# Designing a minibinder against a Pseudomonas LprI-domain protein

The target is a lysozyme inhibitor LprI N-terminal domain-containing protein from Pseudomonas.

Target sequence: MRYEAAPANAAAHASPESAQPESETDLNQNRAEQCRKELDVLKVYNKASYVKYEAEYQAIAAKTAKYMEIKDSLGSDLNYMVMPAYQFQIREFCFRVKTRLSELVLRQAK

Starting binder: MSVEEVEREFLRSLDSEFEFIGRKLRRAVERGDERALRAVLRYQRRKLRRMLRDYERELRRAA

Backbone model:
């Protein structure tokens, strides 16, 4: 199979006012804020889960902070391999927090 | 394709994948389907491993 070979149109129908590029820093801050909010809400629903996930969050944050301190001293080959792994780790963790919170909310609504 | 482009495409694929599984999660919650919630997590783990392996492969080809 194949996707459509021609989304052909260059004739951009992109809406002009929404074409502003978002900075990666803004996107990362928004994700971090959302993850922190959800983790804090988890505390309200289930303290044992909160303690477990908060400890994991702190471990991930510490490893990420150490990498960020030294990344400018690393060669680009290493950074291309390592930086996406850290981005994966935090995003995968935050998705697990969201899923656990969703599960607890769902159980309470029943 | 440069290593920078490979990285950029990988990160873009990550965004798409997390958006996709986020929608699956939301639908599972709307249906009250706890089994689907856990299935989303298992799918994500397998998919992320595959994406990382593919990324490593593409970096080697670009280097």
């Amino acid at each position: 199979m194949r996707y459509e070979a021609a989304p052909a149109n260059a004739a951009a129908h992109a809406s002009p006012e929404s074409a502003q590029p978002e900075s990666e820093t803004d996107l990362n801050q928004n994700r971090a804020e959302q993850c922190r909010k959800e983790l804090d809400v988890l505390k309200v629903y289930n303290k044992a889960s909160y303690v477990k996930y908060e400890a994991e969050y702190q471990a991930i944050a510490a490893k990420t902070a150490k990498y960020m301190e030294i990344k400018d001293s690393l060669g680009s080959d290493l950074n291309y391999m390592v930086m996406p792994a850290y981005q994966f780790q935090i995003r995968e963790f935050c998705f697990r927090v969201k899923t656990r919170l969703s599960e607890l909310v769902l159980r309470q609504a029943k | 394709m440069s290593v920078e482009e490979v990285e950029r495409e990988f990160l873009r694929s990550l965004d798409s994948e997390f958006e996709f599984i986020g929608r699956k999660l939301r639908r599972a919650v709307e249906r009250g389907d706890e089994r689907a919630l856990r299935a989303v997590l298992r799918y994500q783990r397998r998919k992320l491993r595959r994406m990382l392996r593919d990324y490593e492969r593409e970096l080697r080809r670009a280097a």

All structures and effects described here come from a prediction model's assessment of the interface, not from measurement.

## Round 1

Binder Glu7 to Tyr and Leu11 to Met, both in the first helix, make the modelled interaction stronger. Tyr7 lies against target Tyr80 and Pro84 as the glutamate did, but an aromatic ring probably suits those ring-shaped neighbours better than a charge. Met11 settles against target Gln87, which the leucine only grazed. Either could be responsible, and the pair becomes the incumbent.

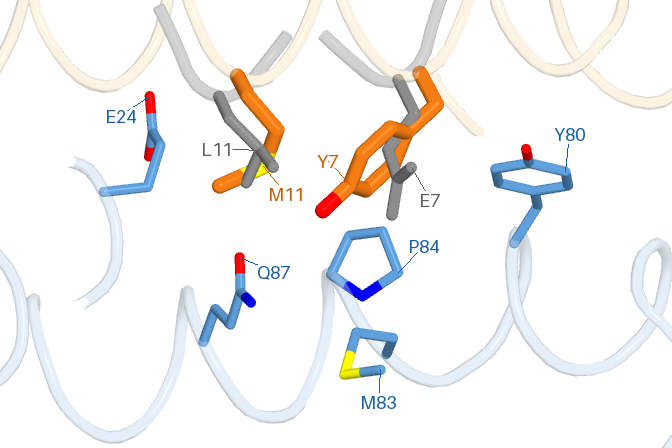
Glu7 to Tyr and Leu11 to Met near target Tyr80, Pro84 and Gln87, with old side chains gray, new ones orange and target residues blue. Throughout, dashed lines are the polar contacts of just the one model drawn; some don't hold up in repeat predictions, and the text doesn't count them.

## Round 2

With Glu34 to Arg, in the binder's second helix, the modelled interaction is essentially unchanged. The glutamate forms a salt bridge with target Arg107 but sits near the like-charged Glu103. Arginine rests on target Leu106 and Arg107, trading one repulsion for another, and the gains and losses may cancel. Glu34 stays.

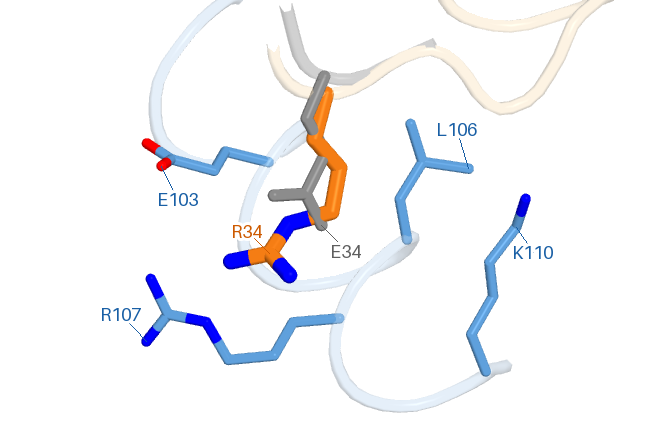
Glu34 to Arg beside target Glu103, Leu106 and Arg107.

## Round 3

Leu37 to Tyr and Arg38 to His, neighbours in the second helix, leave the modelled interaction much weaker. In the incumbent, Leu37 touches target Ser102 and Glu103, while Arg38 pairs with the charge of Glu103. The variant cannot be placed reliably, so its contacts are unknown. Crowding by tyrosine and loss of the salt bridge are both plausible causes, and neither replacement is kept.

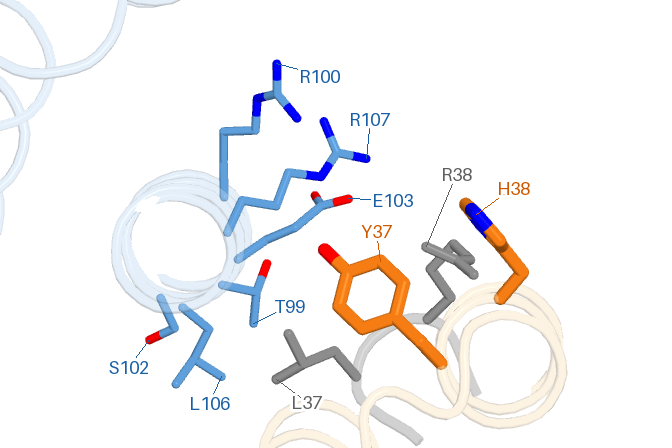
Leu37 to Tyr and Arg38 to His near target Ser102, Glu103 and Arg107.

## Round 4

Tyr7 to Phe comes with Leu48 to Tyr in the second helix, and the modelled interaction weakens sharply. Phe7 keeps target Tyr80 and Pro84 and adds Met83. Tyr48 still meets target Phe88 but loses the leucine's contact with Glu92. That points tentatively to a poor fit for the larger ring at 48, although the replacements are not tested separately. The incumbent stands.

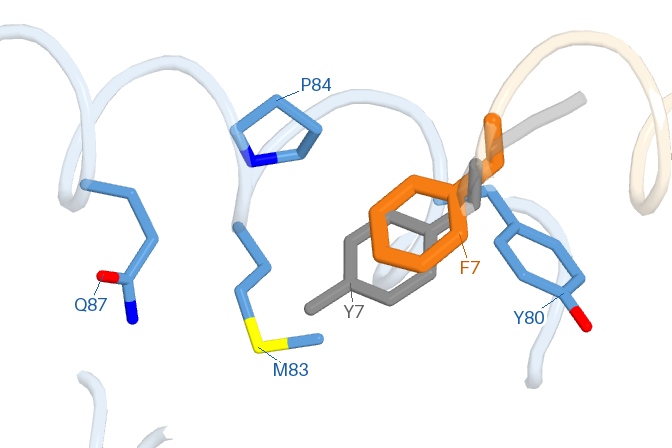
Tyr7 to Phe among target Tyr80, Met83, Pro84 and Gln87.

## Round 5

Leu37 to Ala, on its own, gives a weaker modelled interaction. Where leucine leans on target Ser102 and Glu103, alanine only brushes the surface. Binder Arg45 picks up target Arg96, evidently without making up the difference. A lone methyl group seems too small for this site, so Leu37 is retained.

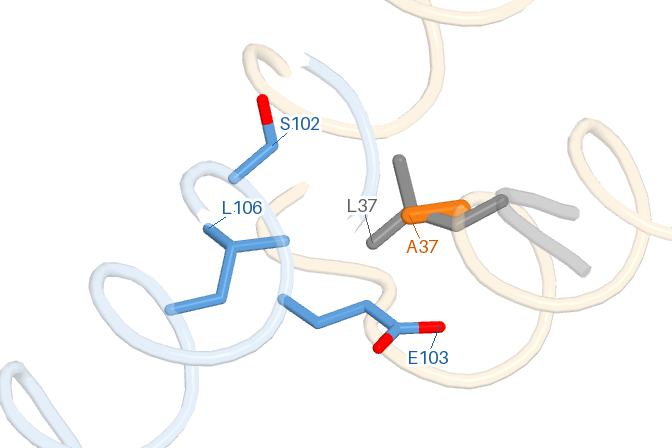
Leu37 to Ala facing target Ser102, Glu103 and Leu106.

## Round 6

After Val3 to Leu in the first helix and Leu52 to Tyr in the second, the modelled interaction is stronger. Position 3 moves from target Tyr80 to Asp77 and Met81. Tyr52 lies against target Ala85 and Phe88, whereas the leucine scarcely reached Phe88. Both larger side chains plausibly cover more of this mostly nonpolar patch, and they are carried forward together.

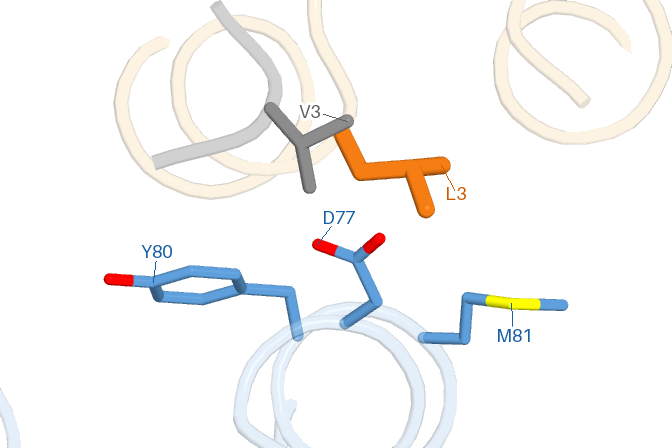
Val3 to Leu near target Asp77, Tyr80 and Met81.

## Round 7

Tyr7 to Glu, a return to the starting residue, is combined with Leu37 to Met, and the modelled interaction gets weaker. Glu7 again puts a charge against target Tyr80 and Pro84. Met37 keeps target Ser102 and Glu103 but loses Leu106, which the leucine reaches in the current incumbent. The result fits a preference for a ring at 7, though methionine may share the blame. Both are discarded.

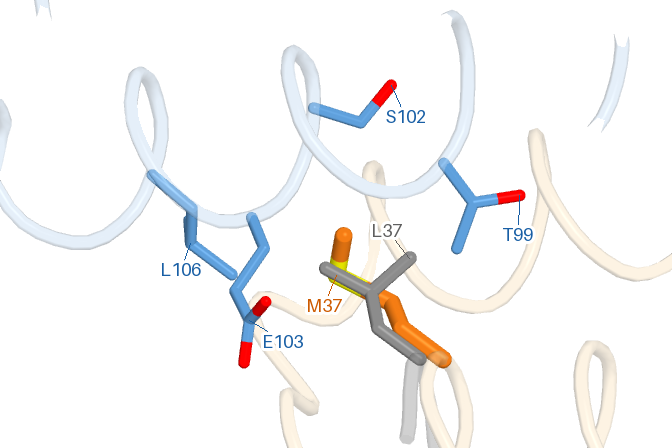
Leu37 to Met beside target Ser102, Glu103 and Leu106.

## Round 8

Leu37 to Val strengthens the modelled interaction. Valine itself touches less, keeping target Glu103 while giving up Ser102 and Leu106, but binder Glu34 and Arg38 now also press against Glu103. A compact branched residue may let the helix seat more snugly while still filling space that alanine leaves empty. Val37 joins the incumbent.

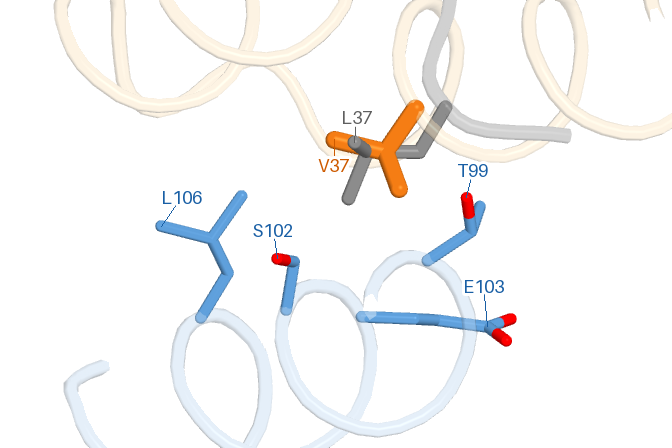
Leu37 to Val with target Thr99, Ser102, Glu103 and Leu106.

## Round 9

Leu3 to Val and Leu25 to Lys, at opposite ends of the first helix, produce a far weaker modelled interaction. No dependable placement emerges. In the incumbent, Leu3 contacts target Asp77 and Met81, and Leu25 covers Phe95, Lys98 and Thr99. Earlier designs tolerate Val3, so the likelier culprit is Lys25, which would bring a positive charge to a greasy spot beside target Lys98. Both leucines remain.

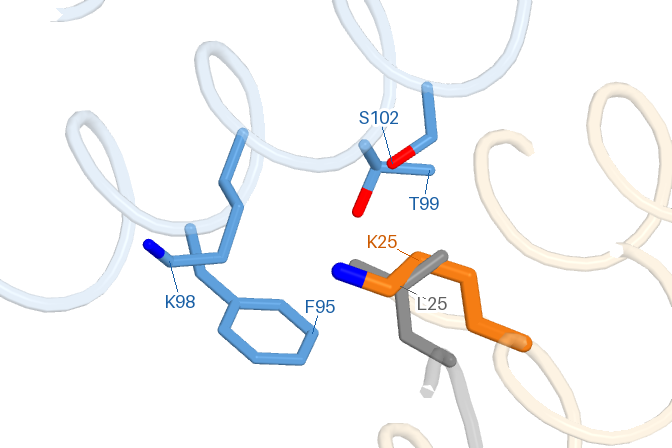
Leu25 to Lys near target Phe95, Lys98 and Thr99.

## Round 10

The first helix receives Glu4 to Ser and Phe10 to Gln, and the modelled interaction becomes much weaker. Ser4 no longer reaches target Tyr80. Gln10 keeps target Phe88 but loses Pro84, and binder Leu3 and Met11 shed contacts too. A polar amide is probably a poor substitute for a ring between proline and phenylalanine, though the loss at 4 may also matter. Nothing is carried forward.

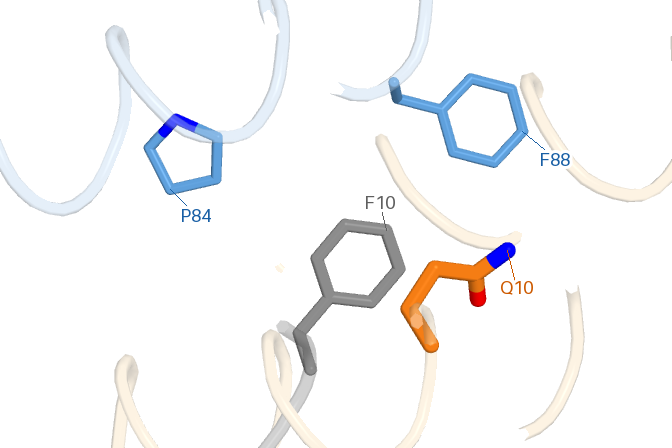
Phe10 to Gln beside target Pro84 and Phe88.

## Round 11

Glu4 to Ile with Phe10 to Ala also weakens the modelled interaction greatly. Ala10 has no lasting contact, Ile4 only skims target Glu17, and the binder shifts so that its Tyr7 leaves target Tyr80 for Gln87. Glu4 and Phe10 are both kept. One or both apparently hold this end in place, but they change together in this round and the previous one, so their roles cannot be separated.

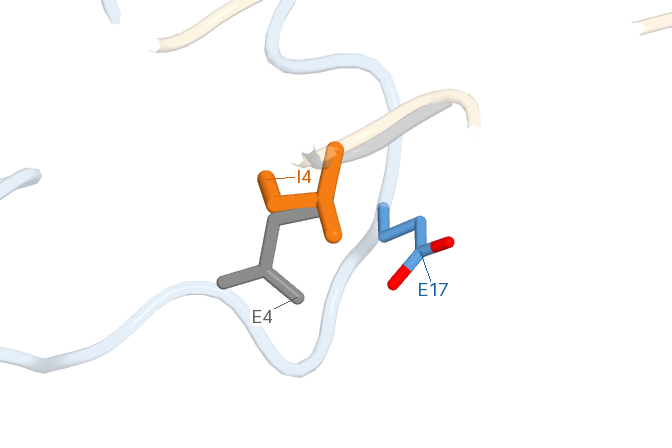
Glu4 to Ile near target Glu17, with the old binder laid onto the new pose.

## Round 12

Ile21 to Met, in the first helix, leaves the modelled interaction about level. Both hydrophobic side chains rest on target Phe95, which seems to accept either shape. A new hydrogen bond from binder Gln44 to the backbone of target Glu92 brings no evident benefit. The incumbent keeps Ile21.

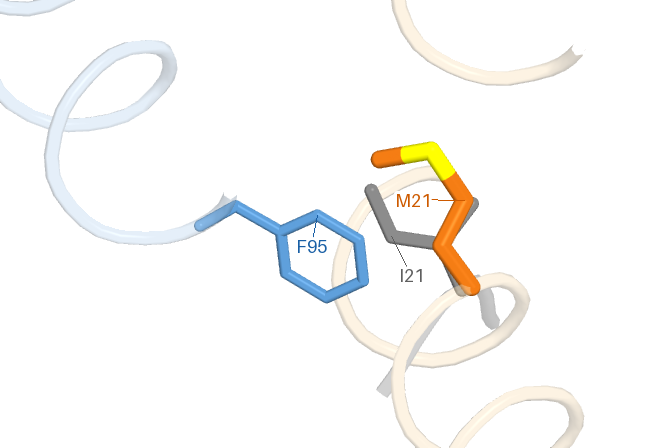
Ile21 to Met against target Phe95.

## Round 13

Ile21 to Met is now paired with Tyr55 to Trp in the second helix, and the modelled interaction gets stronger. Met21 behaves as before, and since it is neutral alone, the gain most likely belongs to Trp55. Tyrosine touches target Pro84 and hydrogen-bonds to the backbone of Tyr80 and Met81. Tryptophan gives up those bonds and spreads across target Met81, Pro84 and Ala85, suggesting that broad nonpolar coverage is worth more here. Both replacements are adopted.

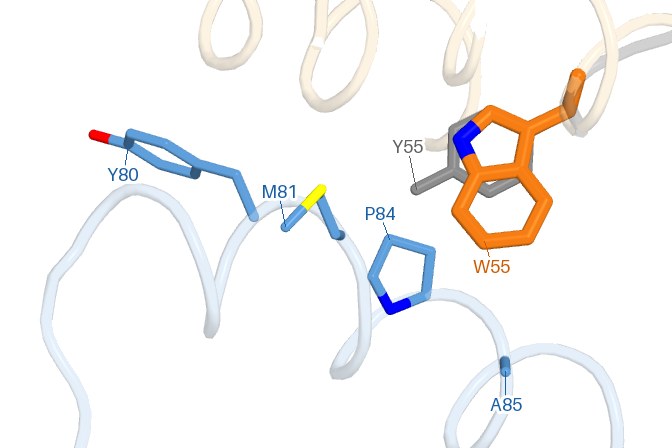
Tyr55 to Trp among target Tyr80, Met81, Pro84 and Ala85.

## Round 14

Leu41 to Ala, Gln44 to Ala and Arg61 to Glu, all in the second helix, yield a stronger modelled interaction. Position 41 switches from target Arg96 to Thr99. Ala44 stays on target Phe95 but lacks the glutamine's hydrogen bond to the Glu92 backbone. Position 61 has no persistent target contact either way. Small, helix-favoring alanines may allow a closer approach around Phe95, but no single replacement can be credited. All three enter the incumbent.

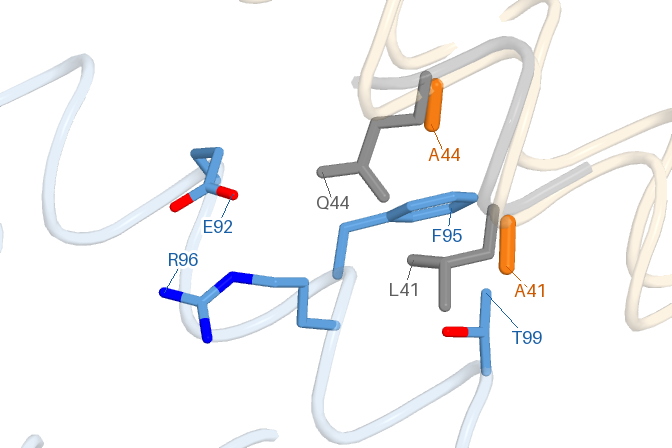
Gln44 to Ala and Leu41 to Ala near target Glu92, Phe95, Arg96 and Thr99.

## Round 15

Met21 to Val together with Leu25 to Tyr makes no real difference to the modelled interaction. Val21 still meets target Phe95. Tyr25 preserves the leucine's contacts with target Phe95, Lys98 and Thr99 and hydrogen-bonds to Ser102, which binder Val37 touches in the incumbent but now loses. The new bond may simply be offset by that loss or by the smaller residue at 21. The incumbent is unchanged.

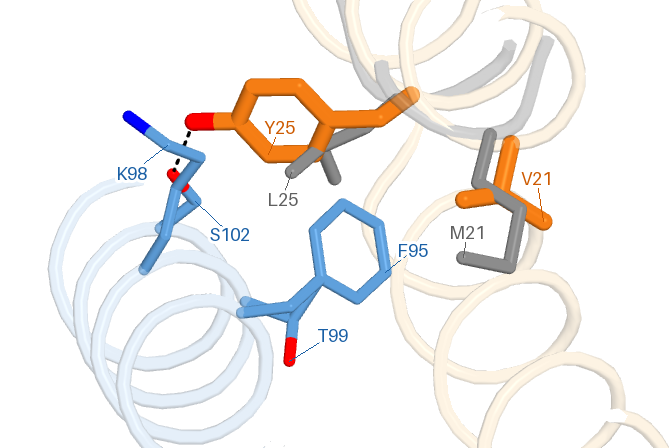
Leu25 to Tyr and Met21 to Val beside target Phe95, Lys98, Thr99 and Ser102.

## Round 16

Tyr7 to Ile and Asp15 to Trp in the first helix, plus Gly32 to Trp in the loop, make the modelled interaction far weaker. Ile7 exchanges target Met83 for Met81. Trp15 lies on target Arg31 and Arg91 but forfeits the aspartate's salt bridge to Arg91. Trp32 reaches target Leu106 and Ala109, while binder Leu3, Phe10 and Met11 lose contacts. The missing charge pair, the missing ring at 7 or strain from replacing a loop glycine could each contribute. None is kept.

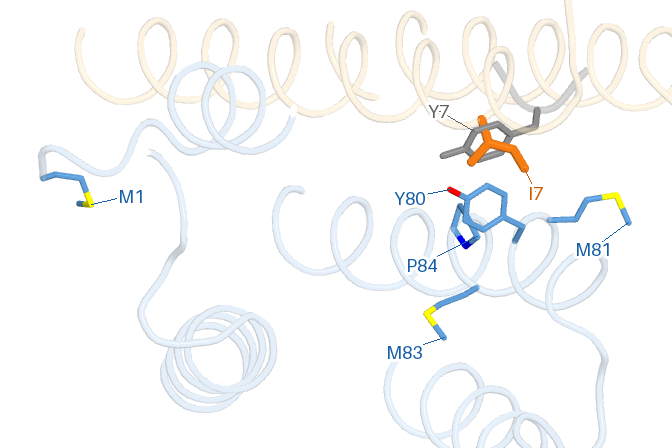
Tyr7 to Ile near target Tyr80, Met81, Met83 and Pro84.

## Round 17

Asp33 to Leu, in the binder's loop, weakens the modelled interaction severely. The variant has no trustworthy position on the target. Since the aspartate only just reaches target Leu106, contacts do not explain the result. Aspartate often caps the start of a helix, so leucine may unsettle the binder's own structure. Asp33 stays.

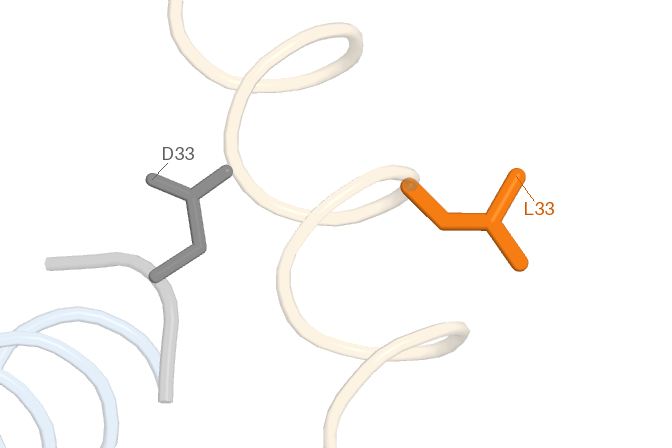
Asp33 to Leu, with the variant laid onto the earlier design's pose and no target residue close enough to draw.

## Round 18

With Phe18 to Tyr in the first helix and Glu34 to Phe and Leu59 to Phe in the second, the modelled interaction is weaker. Tyr18 keeps target Arg91 and Phe95 but swaps Glu92 for Arg31. Phe34 loses target Leu106 and the glutamate's salt bridges to Arg107 and Lys110. Phe59 adds target Tyr80, while binder Leu3 loses Met81 and Trp55 loses Ala85. The new rings may displace well-seated neighbours, and the lost charge pairs may also count. The incumbent holds.

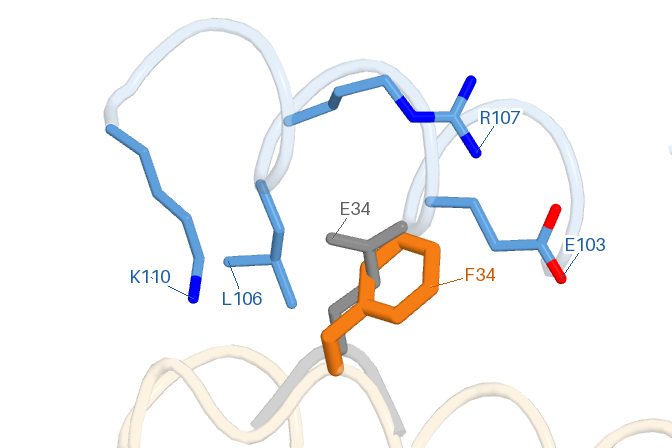
Glu34 to Phe among target Glu103, Leu106, Arg107 and Lys110.

## What this target wants from a binder

The best design is the one from round 14, which combines the replacements of rounds 1, 6, 8, 13 and 14. Its interface is confidently predicted, and its modelled interaction is far stronger than that of the starting binder.

Final binder: MSLEEVYREFMRSLDSEFEFMGRKLRRAVERGDERAVRAVARYARRKLRRMYRDWERELREAA

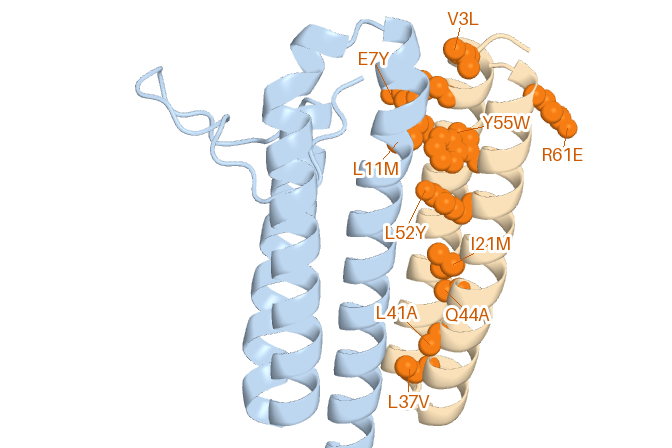
The whole final complex, with the target pale blue, the binder pale orange and side chains that differ from the start shown as orange spheres.

The predictions favor generous hydrophobic coverage of the target surface from Tyr80 to Phe88. Binder Leu3, Tyr7, Phe10, Met11, Leu14, Leu48, Tyr52, Trp55 and Leu59 supply it, with Glu4 also resting on target Tyr80. The clearest individual case is for a broad ring at 55, while the support for rings at 7, 10 and 52 comes from combined replacements.

Around target Phe95 and Thr99, the favored arrangement has nonpolar residues at binder positions 18, 21, 25 and 40, with small alanines at 41 and 44. Position 21 accepts isoleucine or methionine. Position 37, facing target Glu103, does best with valine, ahead of leucine, while alanine appears too small.

The best design also retains salt bridges from binder Asp15 to target Arg91, from Arg38 to target Glu103, and from Glu34 to target Arg107 and Lys110. None is shown to be essential, and position 34 tolerates arginine in an early round.

The predictions argue against leucine in place of the loop's Asp33. Less certainly, because other replacements accompany them, they disfavor lysine at 25, tyrosine at 37 or 48, tryptophan at 15 or 32, and giving up Glu4 and Phe10 together. Overall they favor matching side-chain size to each site, with large rings over target Pro84 and Ala85 and compact residues along the early part of the binder's second helix.